The nanobody discussed here covers a patch of strands and loops on an archaeal LTD domain-containing protein. The patch is built mainly from two stretches, one near each end of the target chain, and it mixes charged and hydrophobic side chains with accessible backbone. All structures and binding effects described here are computed predictions, not measurements.

Target sequence: MQATQDMTLKRVSVKHINYNPKGKDTPDSLNQEYIVLENMGDSTVSLAGWKIMDNTRTGERRHTYTFDEKITLKPRDQIVLHSGSSKDSETKGKQPRWNLHWGKHAFIWNNEGDTATLFDDQGKEMDSLQVVPLKES

Starting binder sequence: EVQLVESGGGLVQAGGSLRLSCAASGSVSSYRQMGWYRQAPGKQRVVVASISYEGYTNYSNSVKGRFTISRDNAKNTVYLQMNSLKPEDTAVYYCWLQGPSNPFYWGQGTQVTVSS

Structure prediction before any mutation:
Amino acid sequence: MQATQDMTLKRVSVKHINYNPKGKDTPDSLNQEYIVLENMGDSTVSLAGWKIMDNTRTGERRHTYTFDEKITLKPRDQIVLHSGSSKDSETKGKQPRWNLHWGKHAFIWNNEGDTATLFDDQGKEMDSLQVVPLKES
Amino acid sequence: EVQLVESGGGLVQAGGSLRLSCAASGSVSSYRQMGWYRQAPGKQRVVVASISYEGYTNYSNSVKGRFTISRDNAKNTVYLQMNSLKPEDTAVYYCWLQGPSNPFYWGQGTQVTVSS
Repeated sequence: MQATQDMTLKRVSVKHINYNPKGKDTPDSLNQEYIVLENMGDSTVSLAGWKIMDNTRTGERRHTYTFDEKITLKPRDQIVLHSGSSKDSETKGKQPRWNLHWGKHAFIWNNEGDTATLFDDQGKEMDSLQVVPLKES
Repeated sequence: EVQLVESGGGLVQAGGSLRLSCAASGSVSSYRQMGWYRQAPGKQRVVVASISYEGYTNYSNSVKGRFTISRDNAKNTVYLQMNSLKPEDTAVYYCWLQGPSNPFYWGQGTQVTVSS
């Protein structure tokens, strides 16, 4: 059987970064910027203390989102993490199971180059996804 | 190894349409994303659009509302429908693919020329 999963497939994967939404710099457009995570494994995972970071800054300037202790994902459950502010919600029986909000006042994901990186609660990198391919120089 | 073959470029009048295709072949069974970038003479390459294996899309501001990316995963092919073309869209358009373990592959490019 052709193995369609690569050997580096992560248990929780960063599936998509939606960046550069229509409109400019409005509160509603901030929530049109989001990332999608999915549990690709066969068992439920807790994301308590896991983090999402961008890669364009270091130290205290790095954008960091830390998942609340209640956030769990059954196999194939999805999180959509929006950049802006709104009420977080859980929708059992449908995807995405979680709609979460970073609460930022500016866009996070740079469409000229950025990487979303997921870390577990011990700081181990679990997956990363680039916003766009890097330009060749 | 993955090979990408673009097609569908050409010369078109402003306001016209073109459809680009990119077929991936070789050791590809899935991908994280595929897409297009373009390079105009004397300028740096810029991303135009991307689509994930699951169908999630992104577009640059300059093409939103005019270009549509789509895919056929059974054929490992992506398409770029380009409507309302402008002279500023003149460029070589390159297909790209990001594999499941994050390596990138690029095609040879296809020329799109939009005359006024």

Residues are numbered sequentially along each chain, without an antibody numbering scheme. Each mutant is made from, and compared with, the current lead, which is initially the starting binder.

## N58R and P100R

The first mutant carries N58R in CDR2 and P100R in CDR3, and the predicted verdict is an impaired binder. Binder N58 hydrogen-bonds to the backbone of target I17 and Y19 and rests against Y19, while binder P100 lies against target D6. The mutant cannot be placed reliably on the target, so its contacts are unknown and neither edit can be singled out.

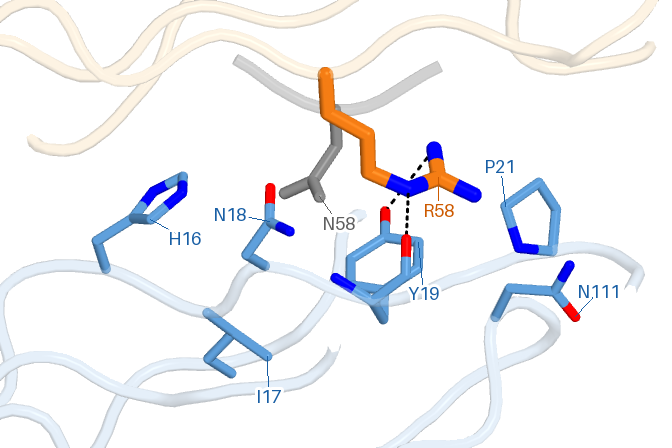
N58R is shown with the old side chain in gray, the new one in orange, and target residues, including I17, N18 and Y19, in blue. In every panel, a dashed line is a polar contact in that particular model; the text goes by what most predictions agree on, which may be fewer bonds.

## S30V and Y56F

If S30V and Y56F are made, the binder is expected to bind worse. S30 in CDR1 has no lasting contact, whereas Y56 in CDR2 sits against target H16 and V36. Phenylalanine keeps the ring but lacks the hydroxyl, which may matter, although the second edit and the uncertain pose leave this open.

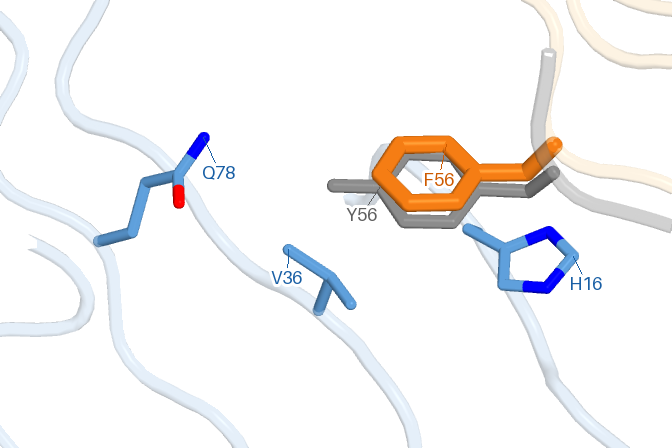
Y56F is shown beside target H16, V36 and Q78.

## R32H and Y56I

With R32H and Y56I, the modelled binder appears to bind far less tightly. R32 in CDR1 forms a salt bridge with target D127, hydrogen-bonds to target S13 and the backbone of V14 and S128, and leans on L129. No dependable pose emerges, but the shorter, mostly neutral histidine probably cannot sustain this network. Isoleucine also removes the ring that covers target H16 and V36.

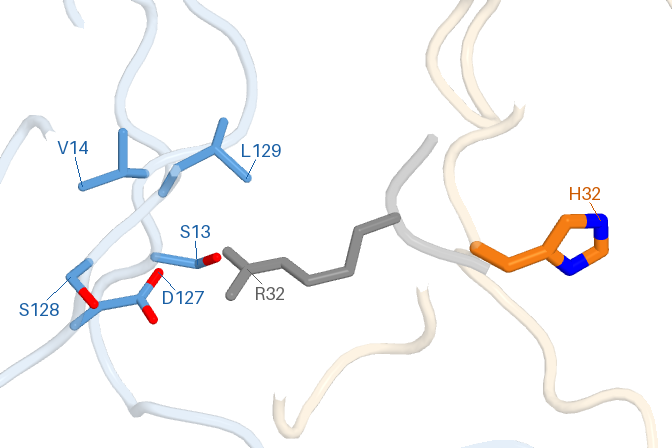
R32H is overlaid on the earlier pose, near target S13, V14, D127, S128 and L129.

## S29A and R32K

With S29A and R32K, the binder is predicted to grip the target worse. Binder S29 only grazes target T4, so suspicion falls on the loss of R32, though the edit is not isolated and the new contacts are unresolved. Lysine keeps the charge but lacks the flat guanidinium group that lets arginine donate hydrogen bonds to several spaced partners.

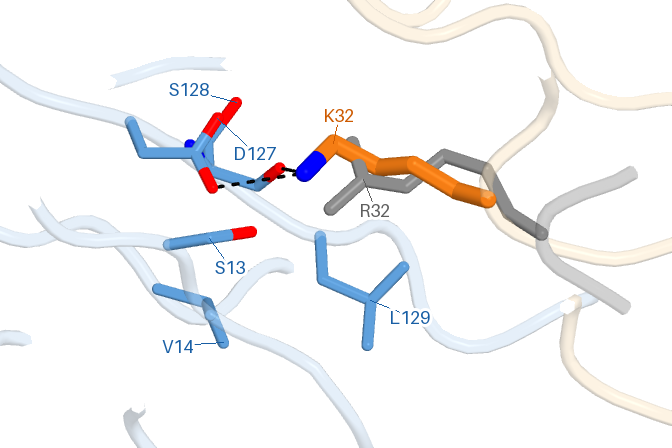
R32K is shown among target S13, V14, D127, S128 and L129.

## S30P

S30P leaves the predicted hold on the target about as it was. Proline settles against target Q5, where serine has no stable partner, but the added contact brings no evident benefit. The edit is not kept.

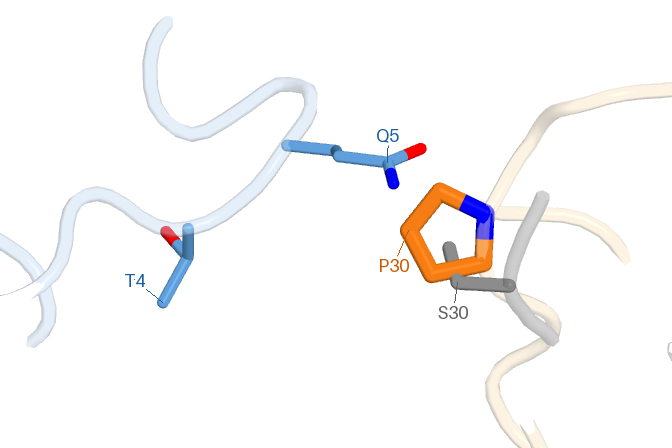
S30P is shown beside target T4 and Q5.

## S30P and N102K

For the mutant combining S30P with N102K, the computed verdict is weaker binding. Since S30P alone is neutral, N102K is the likely cause. N102 in CDR3 lightly touches target S128, and a long, charged lysine may fit poorly there, although no reliable pose is available to confirm this.

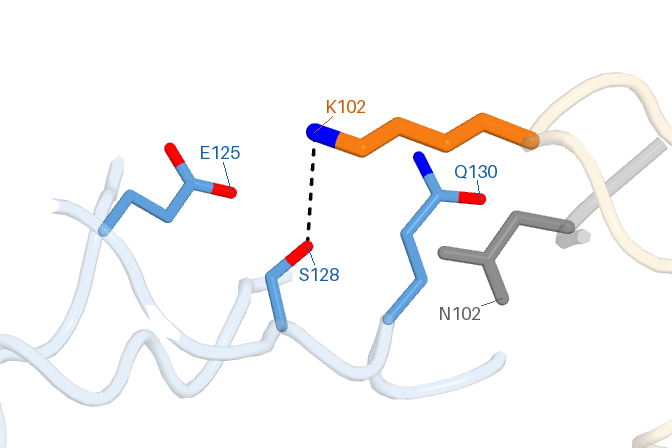
N102K is shown near target E125, S128 and Q130.

## S52T and S101D

If S52T and S101D are made, the binder is predicted to bind about equally well. Binder S52 brushes target K15, and threonine brushes H16 as well. Binder S101 has no steady partner, and aspartate only just reaches target M7. These contacts remain marginal, and the starting binder stays the current lead.

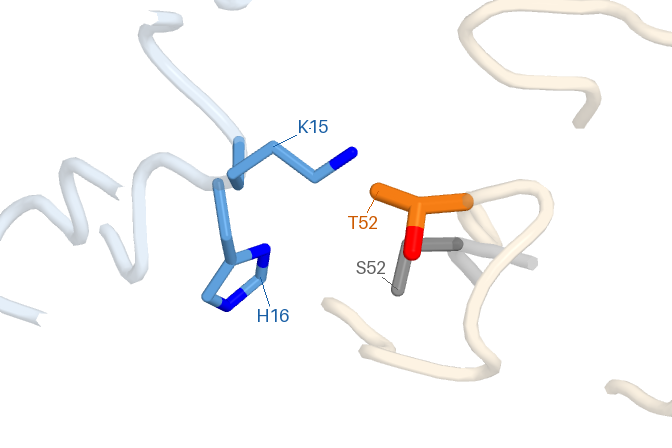
S52T is shown beside target K15 and H16.

## P103K

With P103K, the binder appears in the prediction to bind far more tightly. Neither proline nor lysine at this CDR3 position makes a persistent target contact, so direct contacts do not explain the gain. Replacing proline may free the loop to adopt a better shape, or the added charge may contribute. This mutant becomes the current lead.

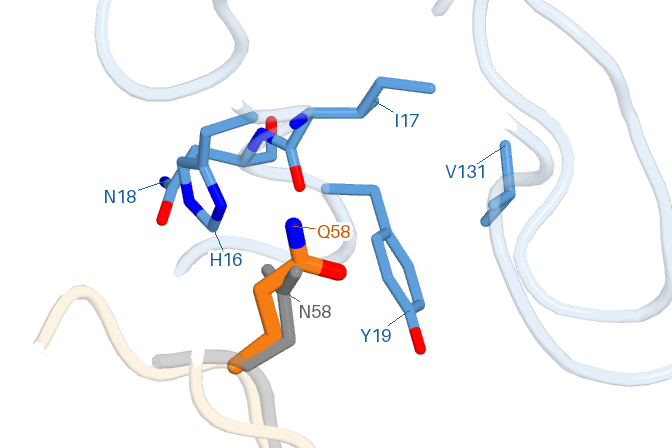
P103K is shown with no target residue close enough to draw.

## S50H

With S50H, the modelled binder grips the target far worse. S50 in CDR2 has no regular contact, while histidine presses against target V132. Binder Y37 and R45 gain contacts along the same target loop, but binder N58 loses its packing on target Y19, and binder Y59 and N102 lose hydrogen bonds to target N20 and S128, respectively. The larger side chain plausibly shifts the binder at the expense of these interactions.

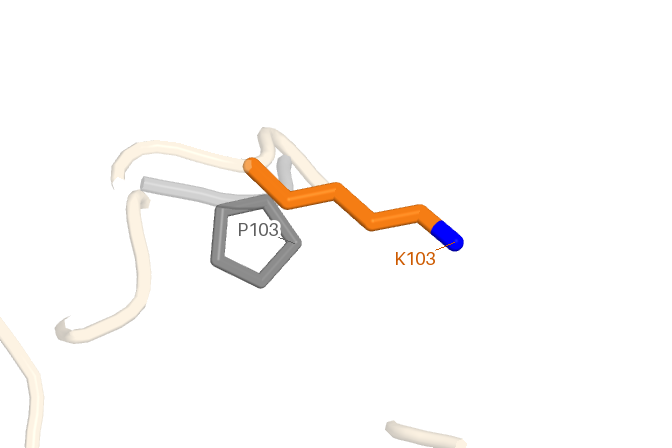

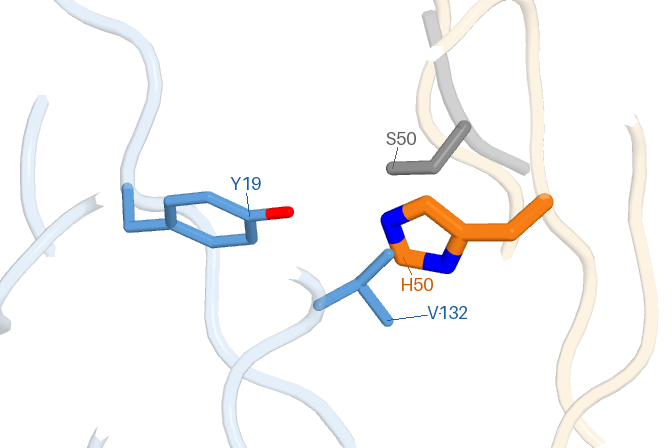

S50H is shown with target Y19 and V132.

## N58F and P100R

N58F with P100R leaves the predicted hold far looser than that of the current lead. Phenylalanine lies against target Y19 and P21 but gives up asparagine's hydrogen bonds to the target backbone, and binder Y59 loses its bond to target N20. Binder P100 has no stable contact in the current lead, and arginine merely skims target D6 and L9. The rigid aromatic ring may be a poor fit here.

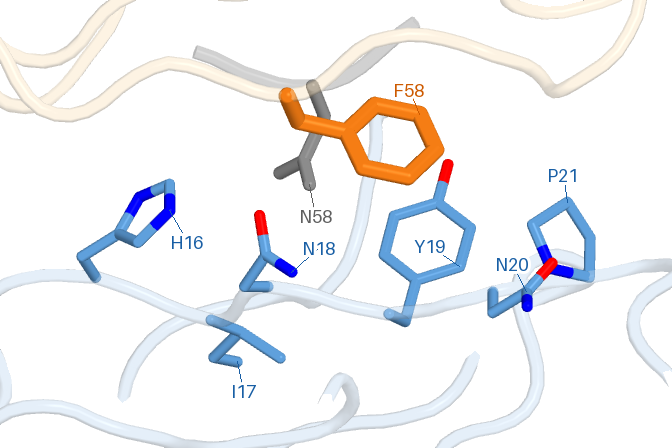
N58F is shown along target residues H16 to P21.

## N58L and P100R

For N58L with P100R, the predicted verdict is an improved binder. Leucine nestles against target N18 and Y19, although asparagine's hydrogen bonds and the bond from binder Y59 to target N20 are again lost. Binder position 100 has no steady contact before or after. This mutant differs from the previous one only at position 58, so leucine suits the site better than phenylalanine, perhaps because it is smaller. The gain over the current lead belongs to the pair, and both edits are carried forward with P103K.

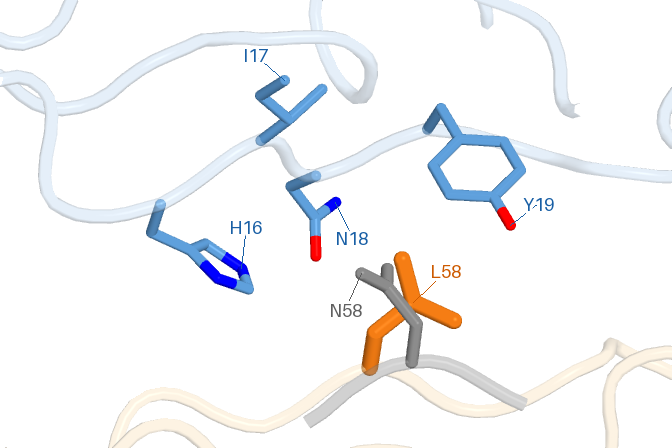
N58L is shown beside target H16, I17, N18 and Y19.

## Y53I and T57S

If Y53I and T57S are made, binding is expected to stay about the same. Binder position 53 has no lasting contact with either side chain, and position 57 grazes target H16 and N18 in both forms. Binder N102 gains contacts with target L129 and Q130 without a clear benefit, and neither edit is kept.

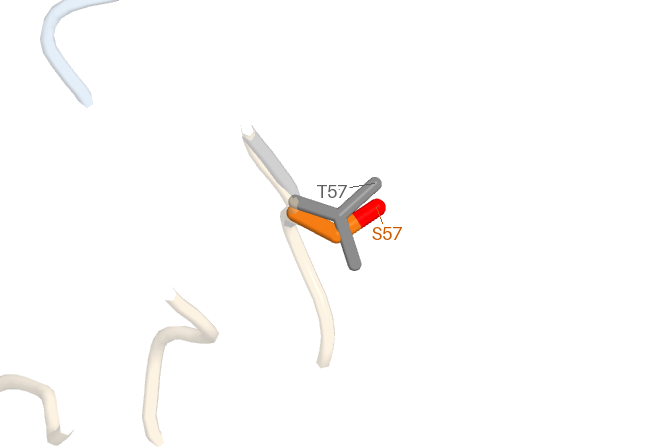
T57S is shown with no target residue near enough to draw.

## T57S and R100P

With T57S and R100P, the modelled binder appears to bind much less tightly. T57S is tolerated in the preceding mutant, which points to the restored proline, even though neither residue at position 100 steadily touches the target. Elsewhere, binder N102 trades its hydrogen bond to the backbone of target S128 for contacts with Q130, binder Q33 meets target L129, and binder W106 leaves target V132. An indirect effect on CDR3 shape or charge is plausible.

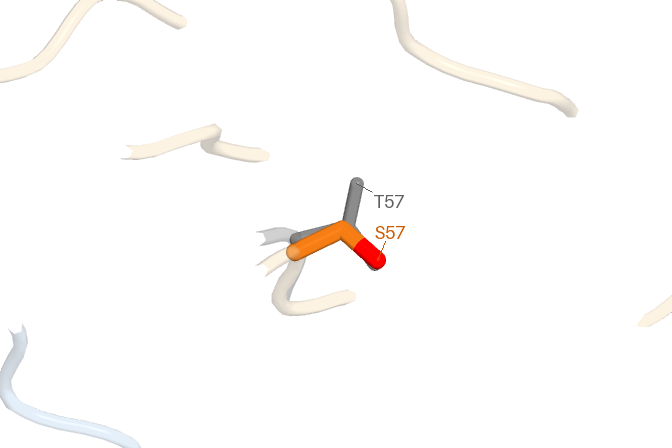
T57S is shown in close-up, without any target residue in drawing range.

## L58R

With L58R, the binder is predicted to grip far worse. Leucine rests on target N18 and Y19, whereas the arginine mutant finds no trustworthy pose. This single edit suggests that the site accommodates a long, positively charged side chain poorly, and the current lead stands.

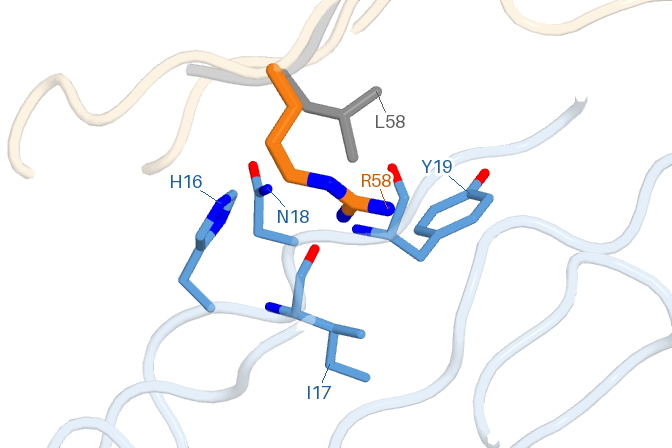
L58R is overlaid on the earlier pose, beside target H16, I17, N18 and Y19.

## The resulting design

The best design overall carries N58L, P100R and P103K. It is predicted to bind far better than the starting binder, and its interface is modelled with moderate confidence.

Final binder sequence: EVQLVESGGGLVQAGGSLRLSCAASGSVSSYRQMGWYRQAPGKQRVVVASISYEGYTLYSNSVKGRFTISRDNAKNTVYLQMNSLKPEDTAVYYCWLQGRSNKFYWGQGTQVTVSS

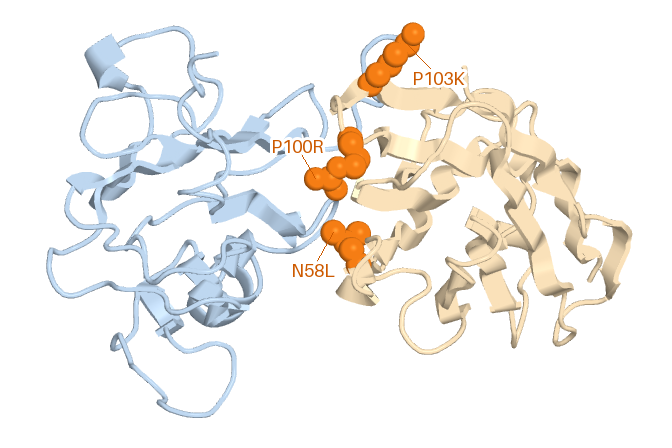
The final complex is shown with the target in pale blue, the binder in pale orange, and the side chains that differ from the start as orange spheres.

The predictions favor arginine at binder position 32, pairing with target D127 and bonding to nearby backbone, and an acidic E54 opposite target K15. They favor tyrosine at 56, which covers target H16 and V36 and hydrogen-bonds to Q78, and a medium-sized side chain such as leucine at 58, against target N18 and Y19. Binder N61, Q98 and N102 supply neutral hydrogen bonds, while binder Y37, R45, V47, W96, F104 and W106 form a largely aromatic surface for target V132, P133 and L134.

In CDR3, the predictions favor arginine at 100 and lysine at 103 over proline, although neither holds the target directly. They disfavor histidine at 50, arginine or phenylalanine at 58, and probably lysine at 102. On the weaker evidence of paired edits, glutamine at 58 and replacements of R32 or Y56 are also best avoided.